Engineer: The target is a DUF2283 domain-containing protein from Halobacteroidaceae: MMEIEFKVKVTYDQEADLGYIYLAEICEGEVEYSIKVEDKVLDFDGEGRLLGIEFLDGKAGLPKSLISKLEGEK

The starting design is an antibody Fv, numbered sequentially along each chain: VH: EVKLVESGGGLVQPGGSLRLACATSGFTFEDYAMSWVRQPPGKALEWLGFIRDKQNGETTEYSASVKGRFTISRDNSQSSLYLQMNTLRAEDSATYYCARYGPGPNSTILYWGQGTLVTVSA VL: DIVMTQSPSSLAVSAGEKVTMNCKSSQSLSPKGKSVNYLAWYQQKPGQSPKLLIYWADNRISGVPDRFTGSGSGTDFALTISSVQAEDLAVYYCKQFLSGDTFGGGTKLEIK

A model of the two together, with the target as the first chain:
């Protein structure tokens, strides 16, 4: 079994309650298409690899531990 | 609190140049795409172009109406956005807004400044 | 170039009435086989900067009252205000964000 730990960038706009989790570095034009599932938007490259997730209802959709860290940072 | 404050507007002659600035605070500037949007008095909003965040290469795109005449740039160390306007025409008279996009690579405009007025007149 | 067309250009209603304003794009804002629509709605009250109301065609931004509802897909979109209030006096703009950004011409809402 292979297990790796990987740092991801999380951005969160507290006033609009919008968040984004980068699962990879996203270069210009790399997002080929997106799929909206309820309050989340999934971004994919041209090979169907998931690049990141947008959270349209951040307080409800993001893990509570991430919200606490993001609010504490600001 | 996200703040966007435009400056540099004023009266300028046709054919002249003007440089607008937008001082930002309350967010990590380099992480967000930025835009300029204008509105002639009593008329509709017109998107002029944008500049991508640092991770996405800070590349620019422009509307056809200003391409070749206007240049968007950013200085991430000073958290500032700029619009260089050359070869100004009467139809460029408008309030110019600084705008910030939302989080993520394919977002839309989320925050707006209060605008700075540009008047192009002989 | 994607052209955005709004209708009507203006309307006036009494407080408490329901209004619907329309936005049409010259190209689909829902790329083939995808569930997203690259359409936003903005409110601009007299003397103020615009404010984002609706993101991804139907998602209300935090703090936007429930009376505002975005709907539609593809090329045809609508903003509905279920019970108009005095503070809703504004010009409403749709904007595509699929390829660059393009605003519609706006719909001016007046309250009697």
């Amino acid at each position: 079994m292979m297990e790796i730990e990987f740092k991801v960038k999380v951005t969160y706009d507290q006033e609009a309650d919008l968040g984004y989790i980068y699962l990879a570095e996203i270069c210009e034009g790399e997002v080929e298409y997106s799929i909206k599932v309820e309050d989340k938007v999934l971004d994919f490259d041209g090979e169907g690899r998931l690049l990141g997730i947008e959270f349209l209802d951040g307080k409800a959709g993001l893990p509570k531990s991430l919200i606490s860290k993001l609010e504490g940072e600001k | 609190e996200v703040k966007l404050v435009e400056s540099g507007g004023g009266l300028v002659q046709p054919g002249g140049s003007l440089r607008l600035a937008c001082a930002t605070s309350g967010f990590t500037f380099e992480d967000y795409a930025m835009s300029w949007v204008r509105q002639p008095p009593g008329k509709a909003l017109e998107w002029l172009g944008f500049i991508r965040d640092k991770q996405n290469g800070e590349t620019t795109e422009y509307s056809a109406s200003v391409k070749g005449r206007f240049t968007i740039s950013r200085d991430n160390s000073q958290s500032s956005l700029y619009l260089q306007m050359n070869t100004l025409r009467a139809e460029d008279s408008a309030t110019y807004y600084c705008a910030r996009y939302g989080p993520g690579p394919n977002s839309t405009i989320l925050y707006w400044g209060q605008g700075t007025l540009v008047t192009v007149s002989a | 170039d994607i052209v955005m067309t709004q209708s009507p250009s203006s309307l006036a209603v009494s407080a408490g009435e329901k209004v619907t304003m329309n936005c049409k794009s010259s190209q689909s804002l829902s790329p083939k086989g995808k569930s997203v629509n690259y359409l936003a709605w903005y409110q601009q009250k007299p003397g103020q900067s615009p404010k984002l109301l609706i993101y991804w065609a139907d998602n209300r931004i935090s703090g936007v009252p429930d009376r505002f509802t975005g709907s539609g897909s593809g090329t045809d979109f609508a903003l509905t205000i279920s019970s108009v209030q005095a503070e809703d006096l504004a010009v409403y703009y749709c904007k595509q964000f699929l390829s660059g950004d393009t605003f519609g011409g706006g719909t001016k809402l007046e309250i009697k």

How does it sit?

Analyst: Every structure and binding outcome here comes from computation, not measurement. Heavy-chain CDR-H3 lies across the target's strands around Thr11, Leu18 and Tyr20, while CDR-H2 meets target loop residue Glu28. Light-chain CDR-L1 follows the target strand from Tyr33 to Lys36, and the CDR-L2 region covers target Glu54 and Leu56. This design is our template until another improves on it.

Engineer: Does heavy-chain Thr59→Glu + Tyr111→Leu bring stronger predicted binding than the template's?

Analyst: No, predicted binding is about level. In CDR-H2, Glu59 replaces a hydrogen bond to target Glu28 with a nearby like charge. In CDR-H3, Leu111 loses tyrosine's hydrogen bonds to target Asp13 and Glu15. Both look costly, so the contacts don't explain the tie.

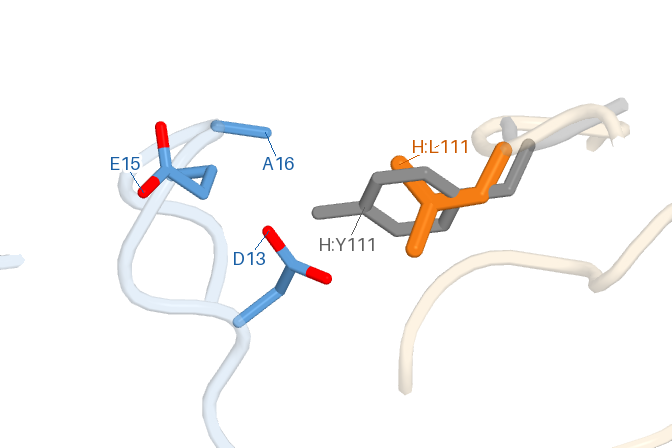
Heavy-chain Tyr111→Leu beside target Asp13 and Glu15, with the old side chain gray, the new orange and target residues blue. The close-ups each come from a single predicted structure, whose polar contacts are dashed; the description keeps to bonds found in a majority of the models.

Engineer: Is the modelled effect on affinity of heavy-chain Phe27→Ala + Tyr32→Ile + light-chain Tyr38→Phe + Tyr55→Trp positive, negative or null?

Analyst: Negative, as modelled. Light-chain framework Trp55 still rests against target Leu18 and Leu56 but loses tyrosine's hydrogen bond to Glu54. The other positions, in CDR-H1 and CDR-L1, have little target contact and may support loop shape. No edit can be blamed alone.

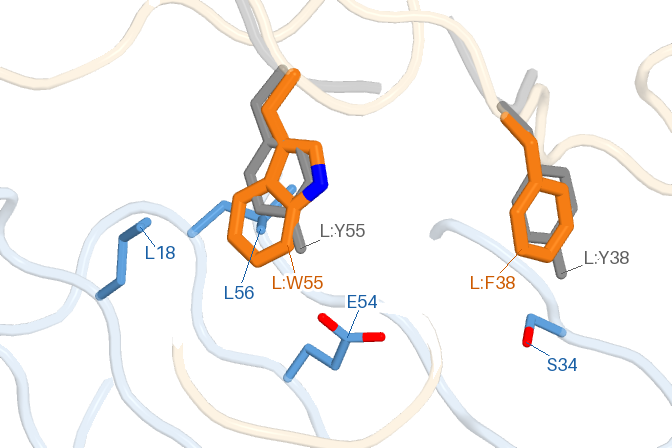
Light-chain Tyr55→Trp + Tyr38→Phe with target Leu18, Ser34, Glu54 and Leu56.

Engineer: Is light-chain Asp58→Glu predicted to be better, worse or the same?

Analyst: About the same. The longer acid loses CDR-L2's salt bridge to target Lys36, but light-chain Asn59 gains a hydrogen bond to that lysine, which may compensate.

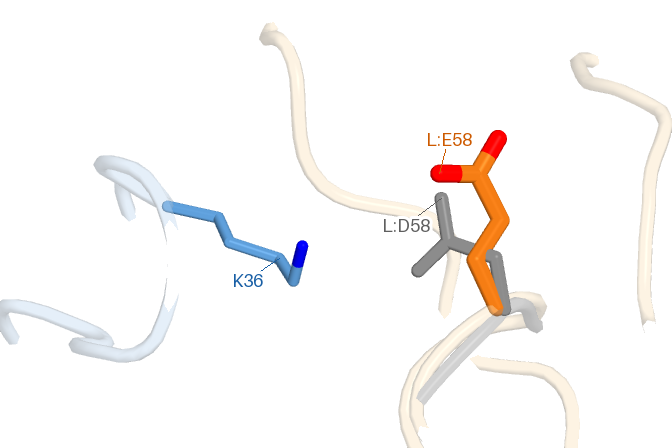
Light-chain Asp58→Glu near target Lys36.

Engineer: Would light-chain Ser62→Met be expected to outcompete the template?

Analyst: Plausibly not; they look evenly matched. Methionine extends this CDR-L2 contact from target Ala16 to Asp17 as well, though an acid probably offers a nonpolar side chain little.

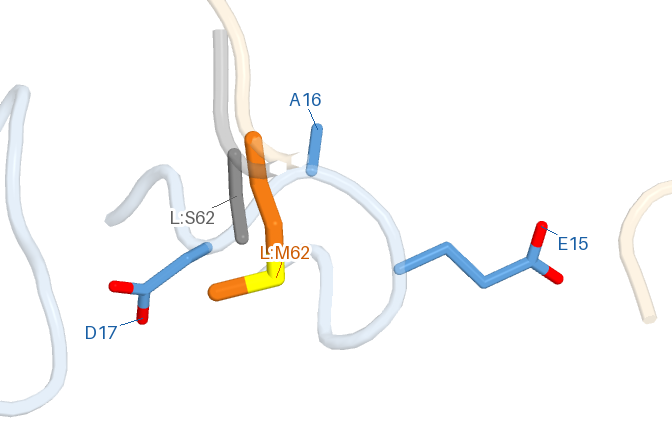
Light-chain Ser62→Met beside target Ala16 and Asp17.

Engineer: Is heavy-chain Gly104→Pro predicted to bind worse?

Analyst: No, the predictions are comparable. Glycine only grazes the target, whereas with proline this CDR-H3 backbone hydrogen-bonds to target Tyr22. Possibly offsetting that, heavy-chain Pro103 loses its packing against target Leu18 and Gly19, and heavy-chain Asp31 its salt bridge to target Lys9.

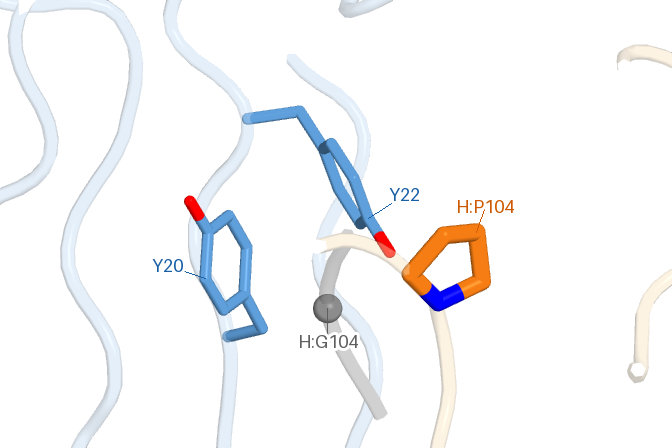
Heavy-chain Gly104→Pro near target Tyr20 and Tyr22.

Engineer: Is heavy-chain Phe27→Tyr + Arg52→Tyr + Asn56→Phe + Thr59→Leu expected to bind more tightly or more loosely?

Analyst: Neither; it is predicted to bind about as well. In CDR-H2, Tyr52 and Leu59 stay against target Glu28 but give up a salt bridge and a hydrogen bond. Phe56 settles on target Ile26, so hydrophobic contact may make up the difference. Heavy-chain position 27 still has no lasting target contact.

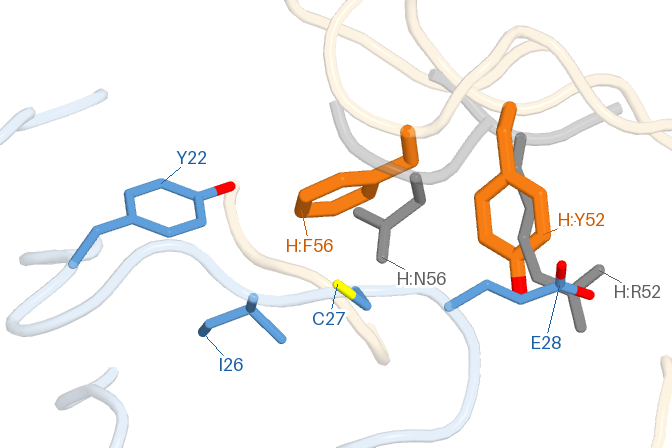
Heavy-chain Asn56→Phe + Arg52→Tyr around target Ile26 and Glu28.

Engineer: Does heavy-chain Asp31→Trp strengthen predicted binding?

Analyst: No, it roughly matches the template. This CDR-H1 position trades its salt bridge with target Lys9 for packing against Lys9 and Thr11. CDR-H3 also gains some contacts and loses others, and the exchanges seem to balance.

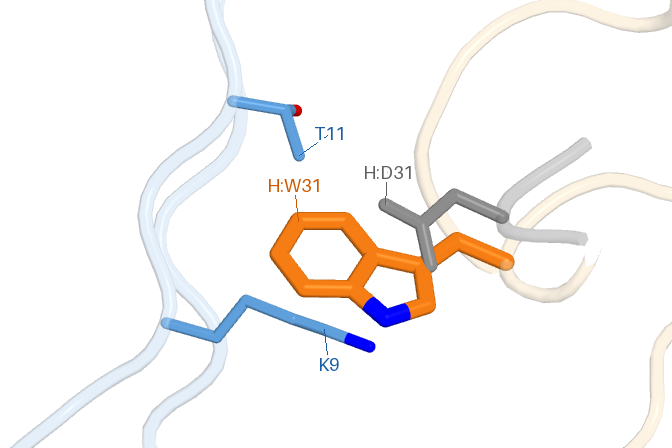
Heavy-chain Asp31→Trp beside target Lys9 and Thr11.

Engineer: What is the computed effect of heavy-chain Asp31→Glu on affinity?

Analyst: Essentially null. Glutamate keeps the charge but loses the bridge to target Lys9 and merely brushes Thr11. With nothing replacing it, that bridge appears dispensable.

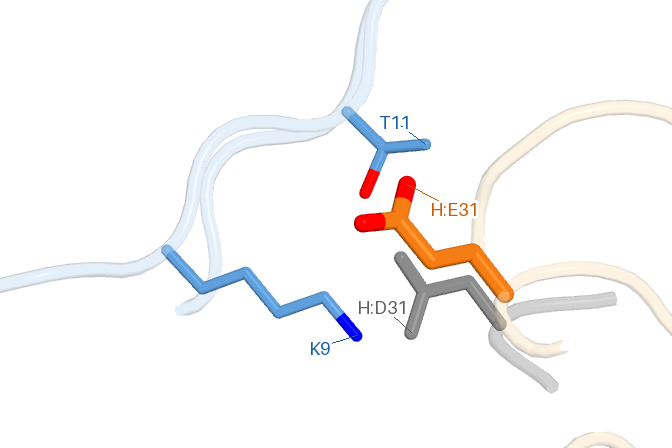
Heavy-chain Asp31→Glu beside target Lys9 and Thr11.

Engineer: Is heavy-chain Gly104→Tyr + Leu110→Tyr + Tyr111→Phe + light-chain Ser35→His predicted to be better, worse or the same?

Analyst: Far worse, and the antibody cannot be placed reliably on the target. In the template, heavy-chain Leu110 sits against target Asp13, Ala16 and Leu18, while heavy-chain Tyr111 and light-chain Ser35 supply hydrogen bonds. Two new rings in CDR-H3 may crowd the target's strands, but that is only an inference.

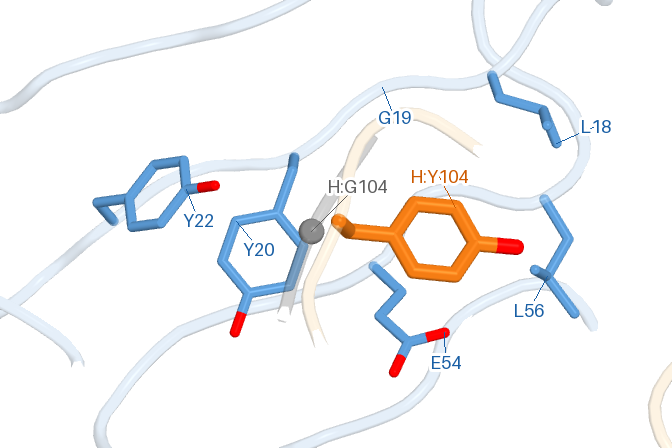
Heavy-chain Gly104→Tyr with target Leu18, Tyr20, Tyr22 and Glu54.

Engineer: Would heavy-chain Pro103→Leu be expected to outcompete the template?

Analyst: Yes, plausibly it would, and it becomes the template. Leucine keeps proline's contacts with target Thr11, Leu18 and Gly19 and also reaches Tyr12. Next door in CDR-H3, the Gly104 backbone gains a hydrogen bond to target Tyr22. That bond also appears in trials that tie, so the likelier explanation is a longer nonpolar side chain filling this patch more fully.

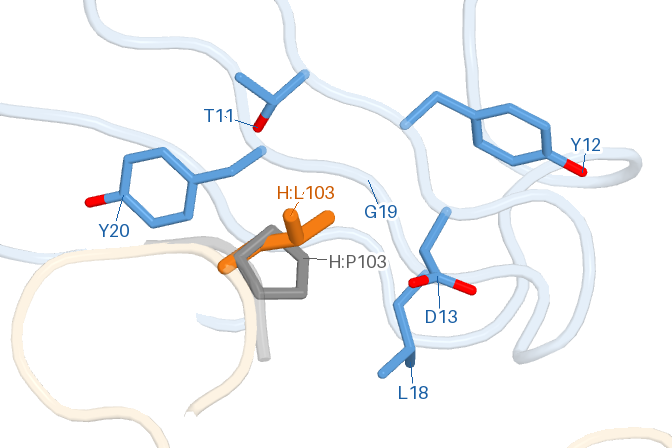
Heavy-chain Pro103→Leu among target Thr11, Tyr12, Leu18 and Gly19.

Engineer: Is heavy-chain Asp31→Lys + Arg52→Lys + light-chain Asp58→Met + Ile61→Val predicted to bind worse?

Analyst: Yes, far worse, with no trustworthy bound arrangement. The edits alter the partners of salt bridges to target Lys9, Glu28 and Lys36, and shorten a side chain lying against target Ala16 and Leu18. Heavy-chain Lys31 might repel target Lys9, but the causes cannot be separated.

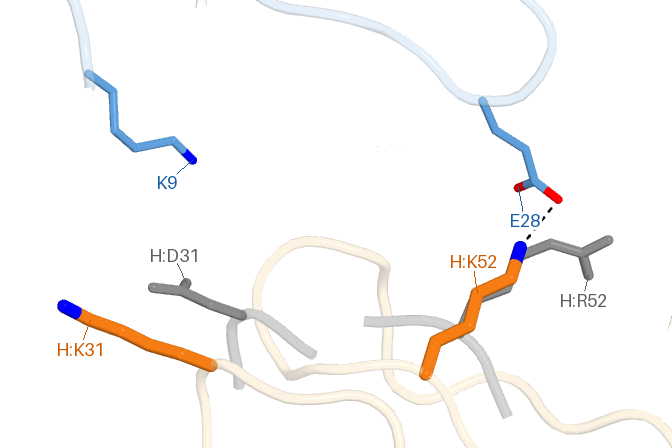
Heavy-chain Arg52→Lys + Asp31→Lys with target Lys9 and Glu28.

Engineer: Is heavy-chain Gly104→Ala + Pro105→Ala expected to bind more tightly or more loosely?

Analyst: Much more loosely, by prediction. Ala105 only skims target Tyr20, Ile26 and Val31, where proline nestles. Ala104 meets target Tyr20 and Glu54, and heavy-chain Leu103 loses its packing against target Tyr12 and Leu18. Proline's ring may both fill its patch and brace CDR-H3, although either edit could contribute.

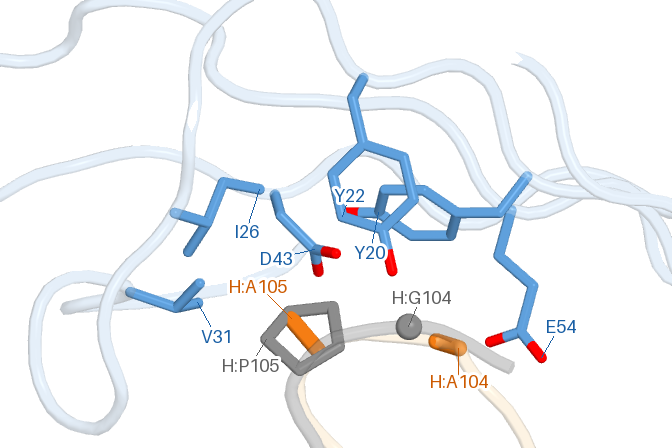
Heavy-chain Gly104→Ala + Pro105→Ala near target Tyr20, Ile26, Val31 and Glu54.

Engineer: Does light-chain Pro31→Lys + Gly33→Gln + Asn59→Trp + Ile61→Leu bring stronger predicted binding?

Analyst: Yes, predicted binding strengthens, and all four join the template. In CDR-L2, asparagine rests only on target Leu56, while the broad tryptophan also covers Lys36, Asp39 and Asp57 and hydrogen-bonds to the Leu56 backbone. Light-chain Leu61 lets go of target Ala16 and Leu18. The edited CDR-L1 residues make little contact, but their neighbours gain packing against target Tyr33 and a backbone hydrogen bond to Ser34. Either loop could be responsible.

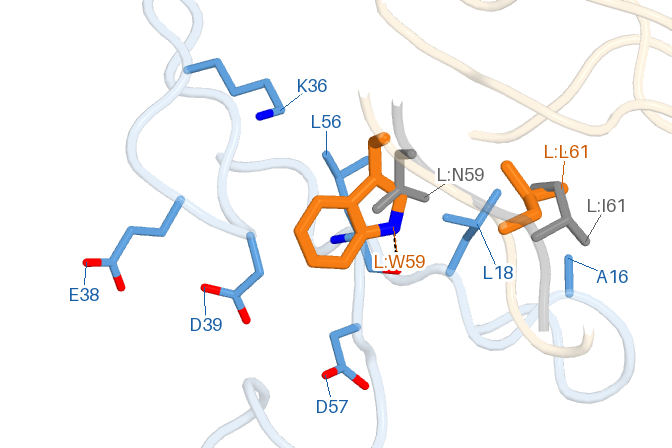
Light-chain Asn59→Trp + Ile61→Leu with target Ala16, Leu18, Lys36, Asp39 and Leu56.

Engineer: Is the modelled effect of light-chain Lys34→Asp + Tyr55→Lys on affinity positive, negative or null?

Analyst: Positive, as modelled, and both enter the template. Lys55 exchanges tyrosine's packing and hydrogen bond for a salt bridge with target Glu54. In CDR-L1, where lysine only grazes target Ile35, Asp34 lies against target Tyr33 and hydrogen-bonds to the Ser34 backbone. Heavy-chain Asn106 also gains hydrogen bonds to target Ser34 and Asp43. Better polar pairing probably helps, though the credit belongs to the pair.

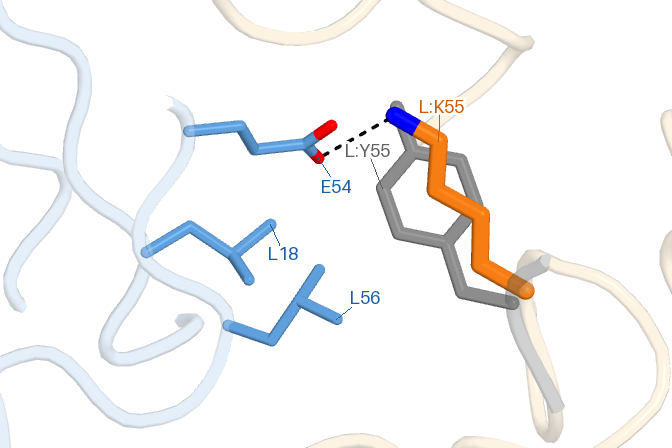
Light-chain Tyr55→Lys beside target Leu18, Glu54 and Leu56.

Engineer: Is heavy-chain Arg52→Asn predicted to be better, worse or the same?

Analyst: About the same. The short, neutral asparagine gives up the salt bridge and scarcely reaches target Glu28. Contacts gained elsewhere may compensate, or this loop bridge may matter little.

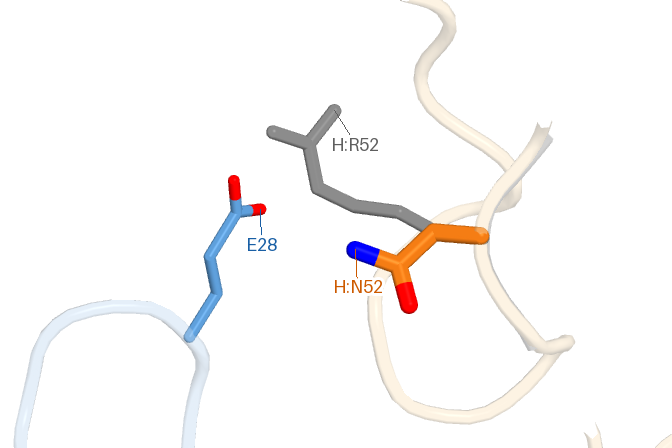
Heavy-chain Arg52→Asn near target Glu28.

Engineer: Would light-chain Gln33→Gly + Trp59→Asn be expected to outcompete the template?

Analyst: Plausibly not; they look level. Glycine loses most contact with target Tyr33, and asparagine keeps only target Lys36 and Leu56. Since this undoes half of the earlier four-edit change without evident cost, tryptophan's wide footprint seems unnecessary in this template.

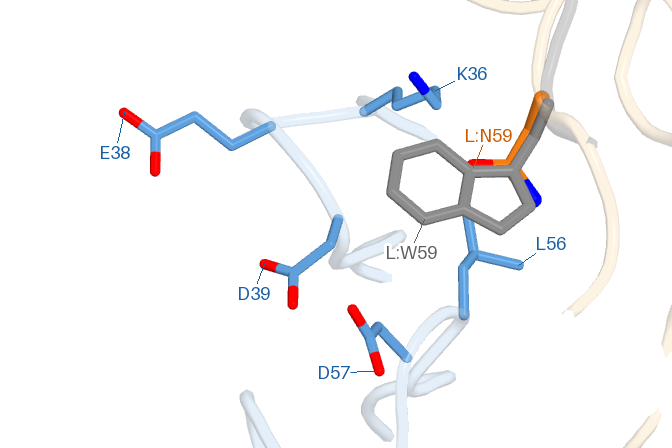
Light-chain Trp59→Asn with target Lys36, Asp39, Leu56 and Asp57.

Engineer: Is heavy-chain Arg52→Asn + light-chain Asp34→Ser predicted to bind worse?

Analyst: No, the predictions are comparable. Asn52 hydrogen-bonds to target Glu28 in place of the salt bridge. The light-chain serine loses packing against target Tyr33 but keeps the hydrogen bond to the target's Ser34 backbone, suggesting that a negative charge is not required here.

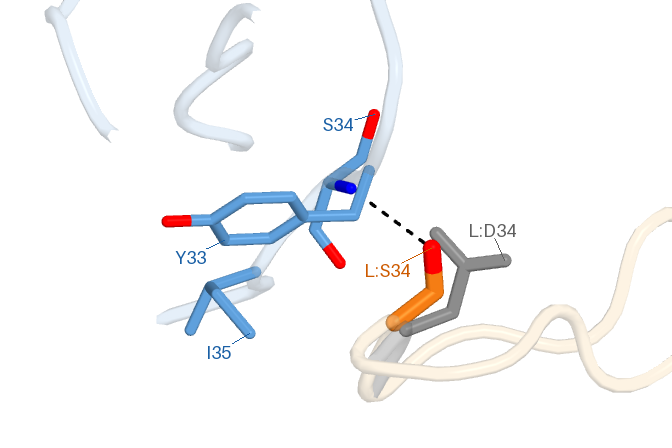
Light-chain Asp34→Ser beside target Tyr33, Ser34 and Ile35.

Engineer: Is heavy-chain Arg100→Lys expected to bind more tightly or more loosely?

Analyst: Neither; predicted binding is similar. Lysine keeps the charge in CDR-H3 but loses arginine's salt bridge to target Asp13. Heavy-chain Leu103 gains contact with that aspartate, perhaps cushioning the loss.

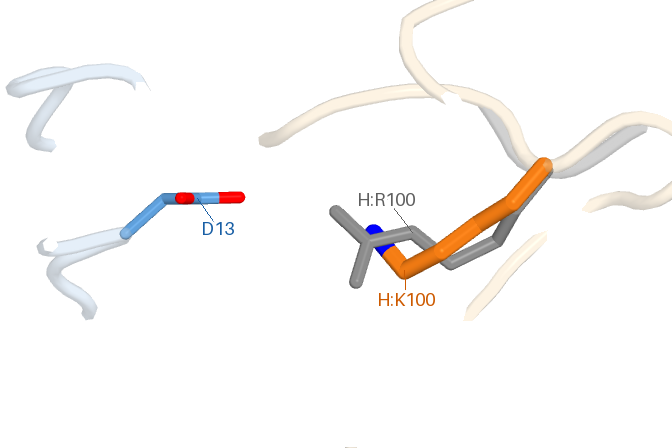
Heavy-chain Arg100→Lys near target Asp13.

Engineer: Which design is best overall?

Analyst: The current template, which is predicted to bind far better than the start, with a confidently modelled interface. It carries heavy-chain Pro103→Leu and light-chain Pro31→Lys + Gly33→Gln + Lys34→Asp + Tyr55→Lys + Asn59→Trp + Ile61→Leu.

Its sequence is: VH: EVKLVESGGGLVQPGGSLRLACATSGFTFEDYAMSWVRQPPGKALEWLGFIRDKQNGETTEYSASVKGRFTISRDNSQSSLYLQMNTLRAEDSATYYCARYGLGPNSTILYWGQGTLVTVSA VL: DIVMTQSPSSLAVSAGEKVTMNCKSSQSLSKKQDSVNYLAWYQQKPGQSPKLLIKWADWRLSGVPDRFTGSGSGTDFALTISSVQAEDLAVYYCKQFLSGDTFGGGTKLEIK

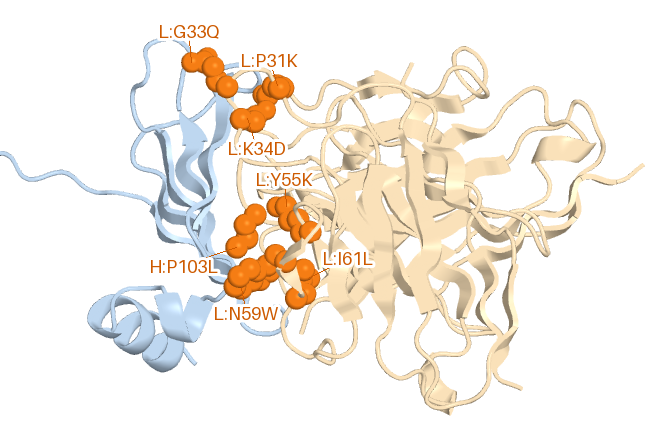
The whole final complex, with the target pale blue, the binder pale orange and side chains that differ from the start as orange spheres.

Engineer: What does this target want from a binder?

Analyst: The predictions favor close nonpolar packing by heavy-chain CDR-H3. That means leucine at 103, the only gain traced to a single edit, against target Thr11, Tyr12, Leu18 and Gly19. It also means keeping heavy-chain Pro105 against target Tyr20, Ile26 and Val31.

On the light chain, they favor lysine at 55 facing target Glu54, together with a small hydrogen-bonding residue at 34, aspartate or serine, along the target's strand backbone. The light-chain edits at 31, 33, 59 and 61 help as a group, though Gln33 and Trp59 appear optional.

The salt bridges to target Lys9, Asp13, Glu28 and Lys36 each seem expendable alone. The predictions disfavor the combinations that disturb several of them at once, load CDR-H3 with aromatic rings, put alanine at both heavy-chain 104 and 105, or pair light-chain Trp55 with the loss of CDR-H1's aromatic residues.